# Fitting a minibinder to an acylneuraminate cytidylyltransferase

How can one small protein satisfy both a helical surface, where nonpolar side chains lie among charged ones, and a neighboring pocket lined with polar loops? Covering nonpolar groups is generally favorable, but a charge stripped of water needs a partner. This site on an acylneuraminate cytidylyltransferase from Stappiaceae poses both problems.

Target sequence: MKCIAIVPARGGSKGVPGKNLRPLAGKPLIGWTIEAAREVAGLDDIIVSTDDPEIAGVARTFGASVPFIRPADLAADNVHAIHVILHCLDWLEEQGRLPDAIMMILPTSPLRRAWHIRQALQAFMEDPGCPVISVYRSLTPMISFRWLEAGRLVPVAAAETMNLQRQDLKPLYGVNGSIYIAPPEVLRRHGTFHTEEARPFVMDRLHSLDINSLDDFAMAEHLLKSPDFDLDKSLLAEEETR

The binder has 78 residues and meets the target with two helices and the acidic loop between them.

Starting sequence: SPTREEIAALLRQLQRETVIYYMELKALIRIANGDDDYDDEDDDFDDDDDDDDSSEVRAKAKLAMAIFYVLLPLDDAL

Predicted complex (target, then binder):
């Protein structure tokens, strides 16, 4: 089975200027993701999709491929990452390099490690027709939260879901943005990784931290200094996934 | 009485719990935005947020960050 990892990394970050190249514990943010992926023998290539020549240069020094420069219209604000993935997929097909699976790994999840990628790929290979999406177990059920709108409490969950969840103490899982795996045909047919057939890969909450602000950088840096943060990956046992 | 090592371990645990609480609030803010999902390449949580209807959850997230920053020097000192 051939699997190619795609790392979307545009230059025009709105929240944190230069986010993908900003140092986290002395390493550019994107470098954490590339290095984790490079440790995984099951990935046939690691392709960074970027419109920014500086990001392309840094990505190459970490051992990723940058075989094209992303078209500017696909680097605009509010372009969903799936369009970036589909563009790369079309390019791969034109090169005769269409893989059996595409993995999207976002640079904003720098705490997702090689063992997470390896385990997620293994989970995908158990049923390779179905997407795999990384998730975390939520400790607080969504039905417990409300928005405050014009002096009224509005449920966060949809009304139909609220009825089911109110009687249910089952744990909920949230998408963490860290790892997405799907066959090219599924991505082209559905235009998303999030199909009804999608299967979970469970990650612990702290390794699910994503970077959207300078506060997130501070938290990630603190966690990376922690002496027990990178415990044995076998402790992330599949009991939490099924 | 706790040892310095026991205090350091408890502070690390408290910091981790504070980070987890913040992350839960952040996830709720994304849901409230309605159109934001985790697939986005550039998702902004801070002063540039697009969610005008989630002010209470945002205030709690800011409180969680304030707690994190208060505890950070203590954890680093031990």
């Amino acid at each position: 089975m051939k699997c190619i990892a795609i790392v979307p990394a545009r230059g025009g970050s709105k929240g944190v200027p230069g986010k993908n190249l900003r140092p986290l514990a002395g390493k550019p943010l994107i470098g954490w993701t590339i290095e984790a992926a490079r440790e995984v023998a099951g990935l046939d290539d690691i392709i960074v999709s970027t419109d920014d020549p500086e990001i392309a240069g840094v990505a190459r020094t970490f051992g990723a491929s940058v075989p094209f420069i992303r078209p500017a219209d696909l680097a605009a604000d509010n372009v969903h990452a799936i369009h970036v993935i589909l563009h790369c997929l079309d390019w791969l097909e034109e090169q005769g390099r269409l893989p059996d699976a595409i993995m999207m790994i976002l640079p904003t999840s720098p705490l997702r490690r090689a063992w997470h990628i390896r385990q997620a790929l293994q989970a995908f290979m158990e049923d390779p027709g179905c997407p795999v999406i990384s998730v975390y177990r939520s400790l607080t059920p969504m039905i417990s939260f409300r928005w405050l709108e014009a002096g009224r409490l509005v449920p966060v969950a949809a009304a139909e879901t609220m009825n089911l969840q109110r009687q249910d103490l089952k744990p909920l899982y949230g998408v963490n943005g860290s790892i997405y795996i799907a066959p090219p045909e599924v991505l082209r047919r559905h235009g998303t990784f999030h199909t009804e057939e999608a299967r979970p890969f469970v990650m612990d909450r702290l390794h699910s931290l994503d970077i959207n602000s300078l506060d997130d950088f501070a938290m990630a840096e603190h966690l990376l200094k922690s002496p027990d943060f990178d415990l044995d990956k076998s402790l992330l046992a599949e009991e939490e996934t099924r | 009485s706790p040892t310095r090592e026991e205090i350091a371990a408890l502070l690390r645990q408290l910091q981790r719990e504070t980070v987890i609480y913040y992350m839960e609030l952040k996830a709720l803010i994304r849901i409230a935005n309605g159109d934001d999902d985790y697939d986005d390449e550039d998702d902004d949580f801070d002063d540039d947020d697009d969610d005008d209807d989630s002010s209470e959850v945002r205030a709690k997230a800011k409180l969680a960050m304030a707690i994190f920053y208060v505890l950070l020097p203590l954890d680093d000192a031990l």

All structures here are computed, and every verdict on binding is a prediction from a modeled interface, not a measurement. Each step mutates the parent, the best binder so far, and is compared with it.

## 1. Q15M

Is Q15M, in helix 1, a predicted gain, a loss, or neutral for binding?

Result: A gain. Binder Gln15 only grazes target His222, whereas methionine rests against it. A flexible, nonpolar side chain probably covers the ring better than an amide does. Although a few contacts disappear elsewhere, this variant becomes the parent.

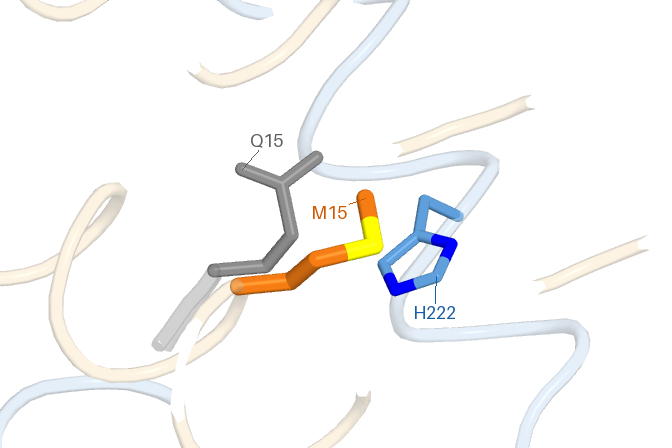
Q15M beside target His222, with the old side chain gray, the new one orange and target residues blue. In every panel, a dashed line is a polar contact in that particular model; the text follows the consensus of the predictions, so the two can differ.

## 2. E24D, D40E, D75E

If E24D in helix 1, D40E in the loop and D75E in helix 2 were made, would predicted binding suffer?

Result: No, it would hold steady. Each mutation keeps its charge. The binder's shorter Asp24 still pairs with target Arg205, Glu40 finds no lasting partner, and Glu75 hydrogen-bonds to target His222. The parent stays.

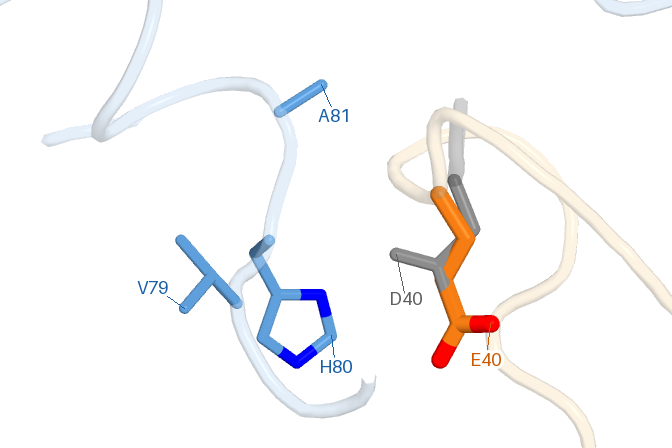
D40E near target Val79, His80 and Ala81.

## 3. D39E, E41R, Y69L

Are D39E and E41R in the loop, with Y69L in helix 2, predicted to be deleterious to binding?

Result: Yes, deleterious. Binder position 39 lets go of target Tyr180 and His194. Arg41 loses glutamate's salt bridge to target Arg70 and its hydrogen bonds to the backbone of target Ala9 and Arg10. Leu69 cannot replace the binder tyrosine's hydrogen bond to target Asp215. Charge reversal in a basic pocket is a plausible cause, but is not isolated. The parent stays.

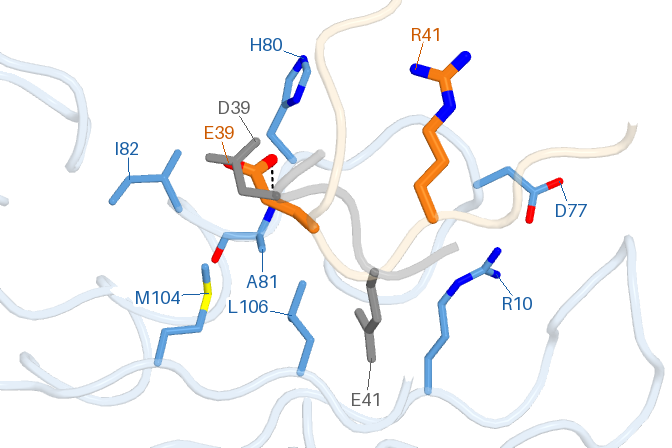
D39E and E41R, with target residues including Arg10, His80 and Leu106.

## 4. R16S

Which predicted binding label fits R16S, in helix 1: gain, loss, or neutral?

Result: Loss, and a large one. Binder Arg16 lies against target Leu206, hydrogen-bonds to target Ser226 and forms a salt bridge with target Asp228. Serine keeps only the leucine contact, suggesting that arginine's reach and charge matter. The mutation is dropped.

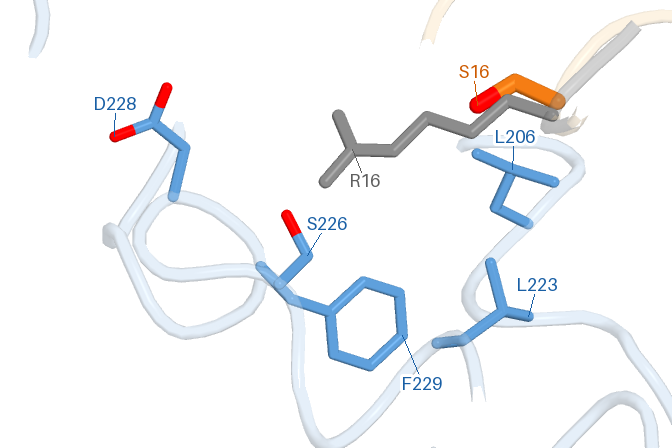
R16S near target Leu206, Ser226 and Asp228.

## 5. M15F, Y22K, R30K

If helix 1 carried M15F, Y22K and R30K, would predicted binding suffer?

Result: Yes, severely. The variant has no reliable modeled placement, so its contacts are unknown. In the parent, which stays, Met15 meets target His222, Tyr22 covers target Met219, and Arg30 pairs with target Asp210. Lysine may cover methionine poorly, but any of these mutations could contribute.

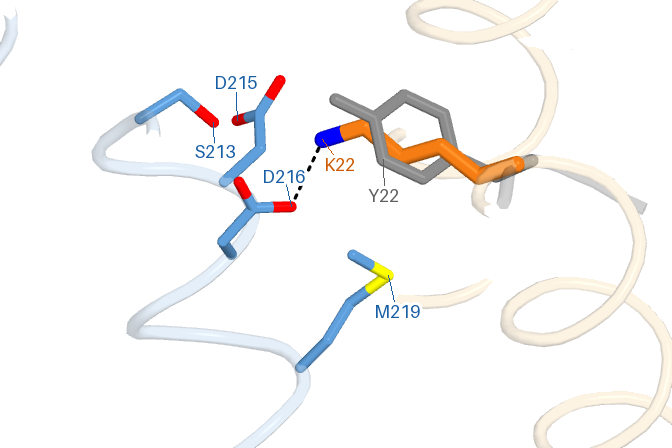
Y22K near target Asp215, Asp216 and Met219.

## 6. R12P, Y38H, E41L

Is R12P in helix 1, together with Y38H and E41L in the loop, expected to harm binding?

Result: Yes, it is deleterious. Binder His38 gains hydrogen bonds to the target backbone from Val175 to Gly177. However, Leu41 touches target Pro8 and Leu106 without replacing glutamate's polar bonds, again suggesting that this pocket prefers an acid. Binder Pro12 has no lasting contact and may also disturb its helix. None is kept.

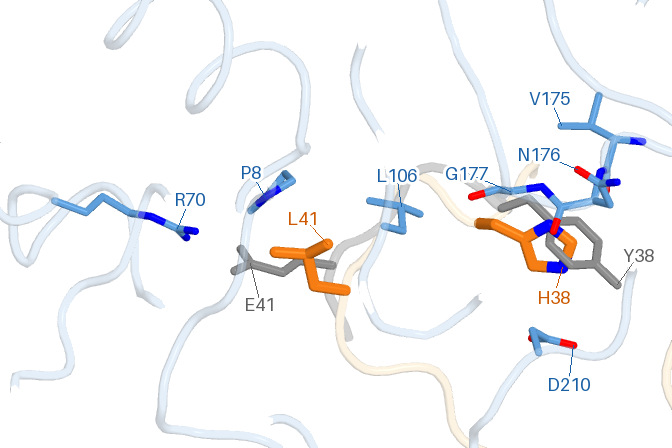
E41L and Y38H, with target Pro8, Arg70, Leu106 and Val175 to Gly177.

## 7. R16L, E24K, F68V

Do R16L and E24K in helix 1, plus F68V in helix 2, give a predicted gain, loss, or neutral change?

Result: A large loss. No trustworthy bound arrangement emerges. The mutations remove the arginine that mattered in step 4, reverse a charge facing target Arg205, and delete a ring resting on target Ala218, Met219 and His222. Their shares cannot be separated, and the parent stays.

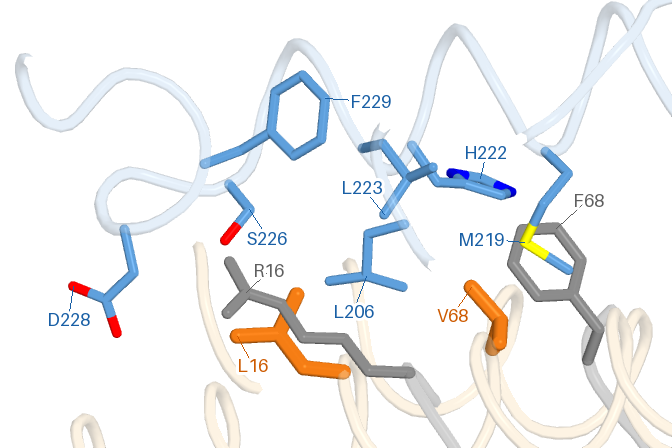
R16L and F68V near target Leu206, Met219, His222 and Asp228.

## 8. D40E

If the loop mutation D40E were made alone, would predicted binding suffer?

Result: No, it would hold steady. Either acid merely brushes target His80 and Leu106, so the extra length apparently finds nothing useful. The parent keeps Asp40.

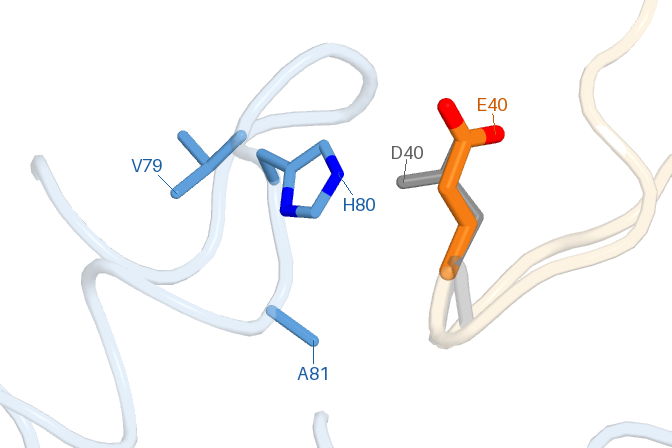
D40E beside target Val79, His80 and Ala81.

## 9. M15N, I20L, K26R

Are M15N, I20L and K26R, all in helix 1, deleterious to predicted binding?

Result: Yes, strongly. The variant cannot be placed with confidence, so only the parent offers clues. Its Lys26 bridges target Asp210 and Asp216 and bonds to target Asn212, a network that bulkier arginine may not fit. The other mutations could disturb packing against target His222, Arg205 and Leu206. All are dropped.

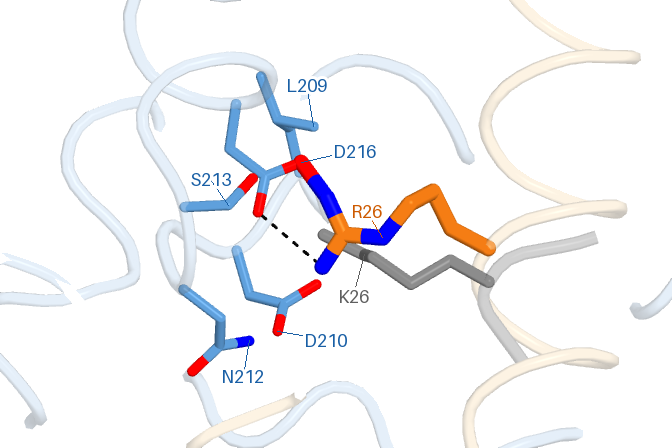
K26R among target Asp210, Asn212 and Asp216.

## 10. M15L, M65V, Y69F

Is M15L in helix 1, with M65V and Y69F in helix 2, a predicted gain, a loss, or neutral?

Result: A large loss. The modeled complex is too uncertain to explain it. Valine shortens a side chain that reaches target Asp215 and Met219, phenylalanine lacks the hydroxyl that bonds to that aspartate, and leucine adds branching beside target His222. Conservative mutations can evidently be costly together. The parent stays.

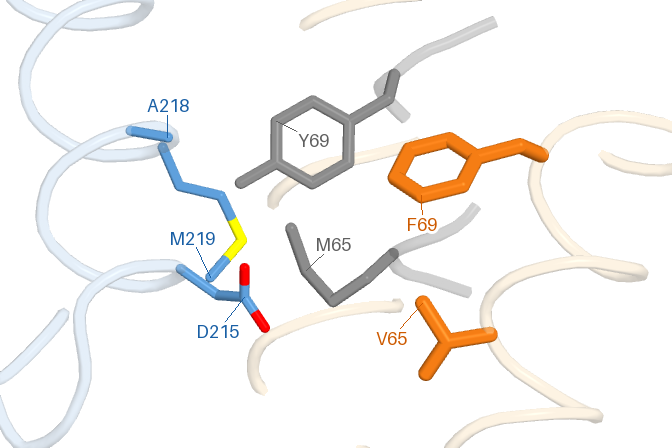
Y69F and M65V, overlaid on the parent's pose, near target Asp215, Ala218 and Met219.

## 11. R30L

If R30L were made in helix 1, would predicted binding suffer?

Result: No, it would stay level. Leucine gives up a salt bridge to target Asp210 and a hydrogen bond to target Asn212. Those bonds may be worth little overall, or new contacts from binder Asp42 to target Ser13 and Lys14 may compensate. The parent is retained.

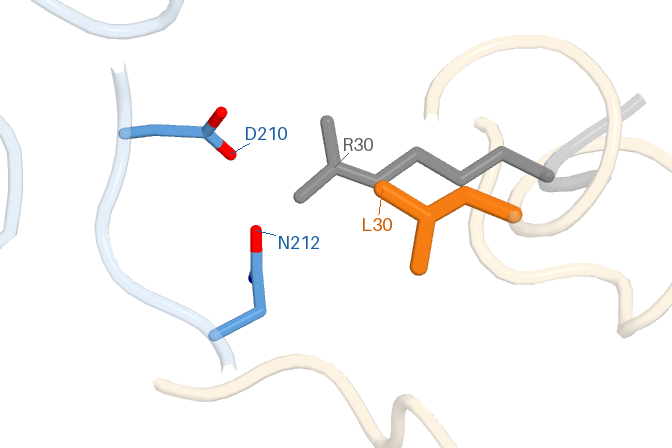
R30L beside target Asp210 and Asn212.

## 12. E24N

Is E24N, in helix 1, predicted to be deleterious to binding?

Result: No, it is neutral. A hydrogen bond replaces the salt bridge to target Arg205. Together with step 2, this suggests that a polar partner suffices here, even without a charge. The parent keeps Glu24.

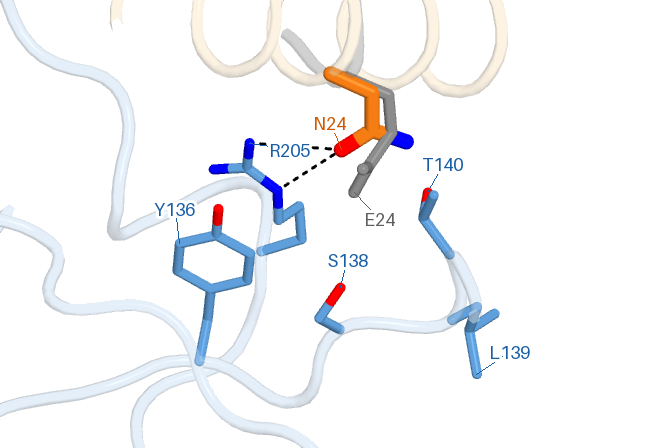
E24N near target Leu139, Thr140 and Arg205.

## 13. R12M

Should R12M, in helix 1, be labeled a gain, a loss, or neutral for predicted binding?

Result: A loss. Both side chains only skim the target near Ser226, so the direct contacts do not explain it. Longer-range attraction to target Asp228 is one possibility. The parent keeps Arg12.

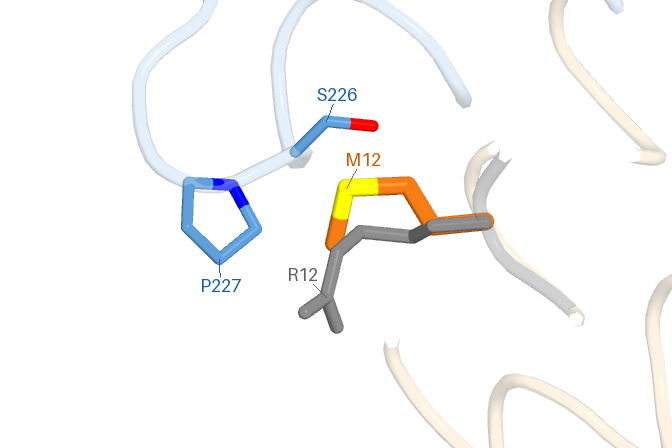
R12M beside target Ser226 and Pro227.

## 14. K26F, D37E, Y38F

With K26F in helix 1 and D37E and Y38F in the loop, would predicted binding suffer?

Result: Yes, it would. Binder Phe26 abandons lysine's network with target Asp210, Asn212 and Asp216, and Glu37 loses a hydrogen bond to target His80. Binder Phe38 spreads further around target Val175 without rescuing the variant. The lost lysine is a likely, though unproven, cause. The parent stays.

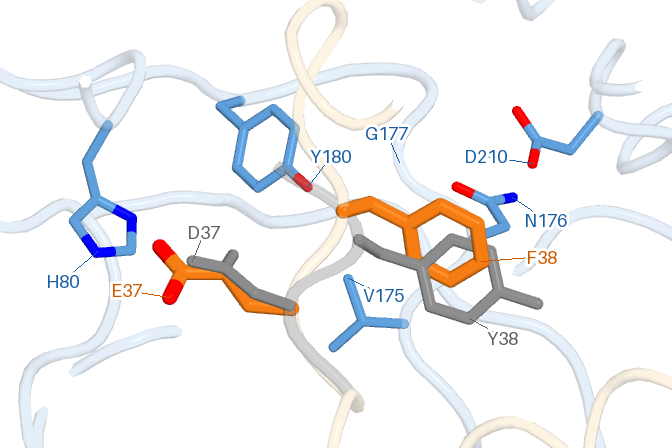
Y38F and D37E near target His80, Val175 to Gly177 and Asp210.

## 15. D40I

Is the loop mutation D40I expected to be deleterious to binding?

Result: No, it is neutral. Isoleucine settles against target His80, which aspartate hardly reaches, without a clear benefit. Binder position 40 appears to tolerate both acidic and nonpolar side chains. The parent is unchanged.

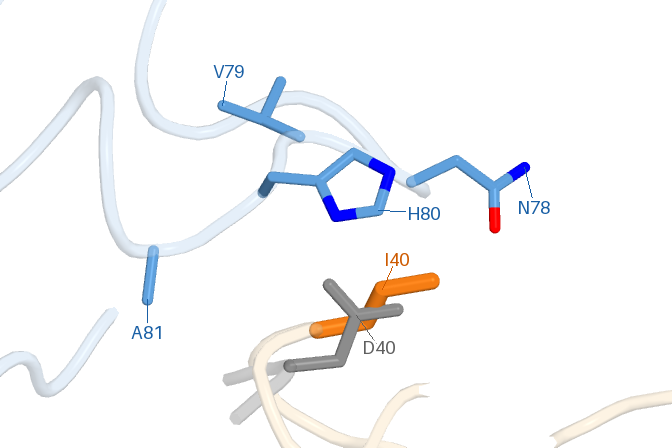
D40I alongside target Asn78 to Ala81.

## 16. V19I, Y38P, D43R

Do V19I in helix 1 and Y38P and D43R in the loop make a predicted gain, loss, or neutral change?

Result: A gain. Binder Ile19 keeps valine's contacts with target Leu206 and Met219 and also reaches target Leu223. Pro38 stays against target Val175 and adds a backbone hydrogen bond to target Tyr180. Arg43 turns a like-charge encounter with target Asp210 into a salt bridge. Fuller packing, a stiffer loop and relieved repulsion could each help. All three enter the parent.

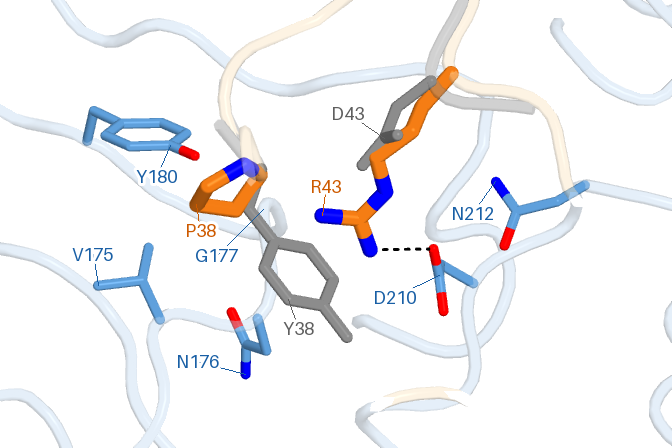
Y38P and D43R near target Val175, Tyr180, Asp210 and Asn212.

## 17. L28Q, R30F, M65I

If L28Q and R30F in helix 1 and M65I in helix 2 were made, would predicted binding suffer?

Result: No, it would improve. Binder Gln28 retains contact with target Phe145, while Ile65 keeps target Asp215 but loses target Met219. Phe30 trades arginine's polar bonds for packing against target Asn212, a sacrifice that step 11 suggests is affordable. Elsewhere, binder Tyr22 gains a hydrogen bond to target Asp216. No single mutation can take the credit, and all are carried forward.

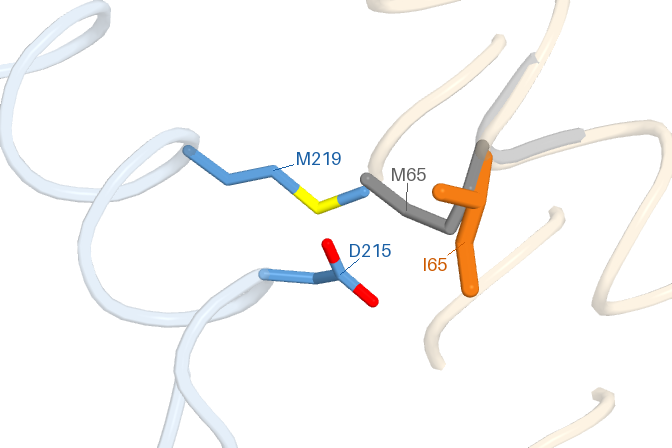
M65I beside target Asp215 and Met219.

## 18. I20T, P38L, Y69L

Are I20T in helix 1, P38L in the loop and Y69L in helix 2 deleterious to predicted binding?

Result: Yes, deleterious. Binder Leu38 preserves proline's contacts, but Thr20 loses target Leu206, and Leu69 loses both the hydrogen bond to target Asp215 and packing against target Ala218. The helix mutations therefore seem the likelier causes. The parent stays.

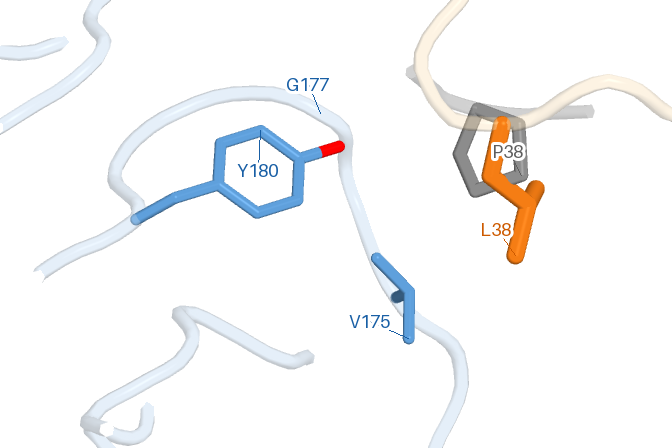
P38L near target Val175, Gly177 and Tyr180.

## What this target wants

The best design comes from step 17 and carries Q15M, V19I, L28Q, R30F, Y38P, D43R and M65I. Its predicted binding is far better than the starting design's, and its interface is modeled with confidence.

Final sequence: SPTREEIAALLRQLMRETIIYYMELKAQIFIANGDDDPDDEDRDFDDDDDDDDSSEVRAKAKLAIAIFYVLLPLDDAL

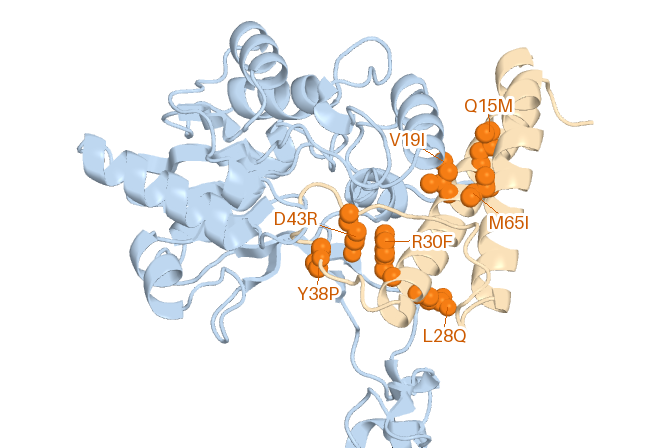
The final complex, with the target pale blue, the binder pale orange and side chains changed from the start as orange spheres.

Along the binder's helices, the predictions favor nonpolar cover for target Leu206, Met219, His222 and Leu223, supplied by Met15, Ile19, Ile20, Tyr22 and Phe68. Around that patch they favor binder Arg12, Arg16 facing target Asp228, Lys26 between target Asp210 and Asp216, and Tyr69 bonding to target Asp215. Single mutations support binder Arg12, Met15 and Arg16, while the rest are inferred from combinations.

In the binder's loop, they favor matched polar partners: Asp39 by target Tyr180 and His194, Glu41 by target Arg70, and Arg43 by target Asp210, with Pro38 against target Val175. There is more freedom at binder position 24, which accepts other polar residues, and at 30 and 40, which accept nonpolar ones.

The predictions argue against removing the binder's arginines at 12 and 16, putting a basic or nonpolar residue at 41, or replacing Lys26 or Tyr69, even with a close chemical relative.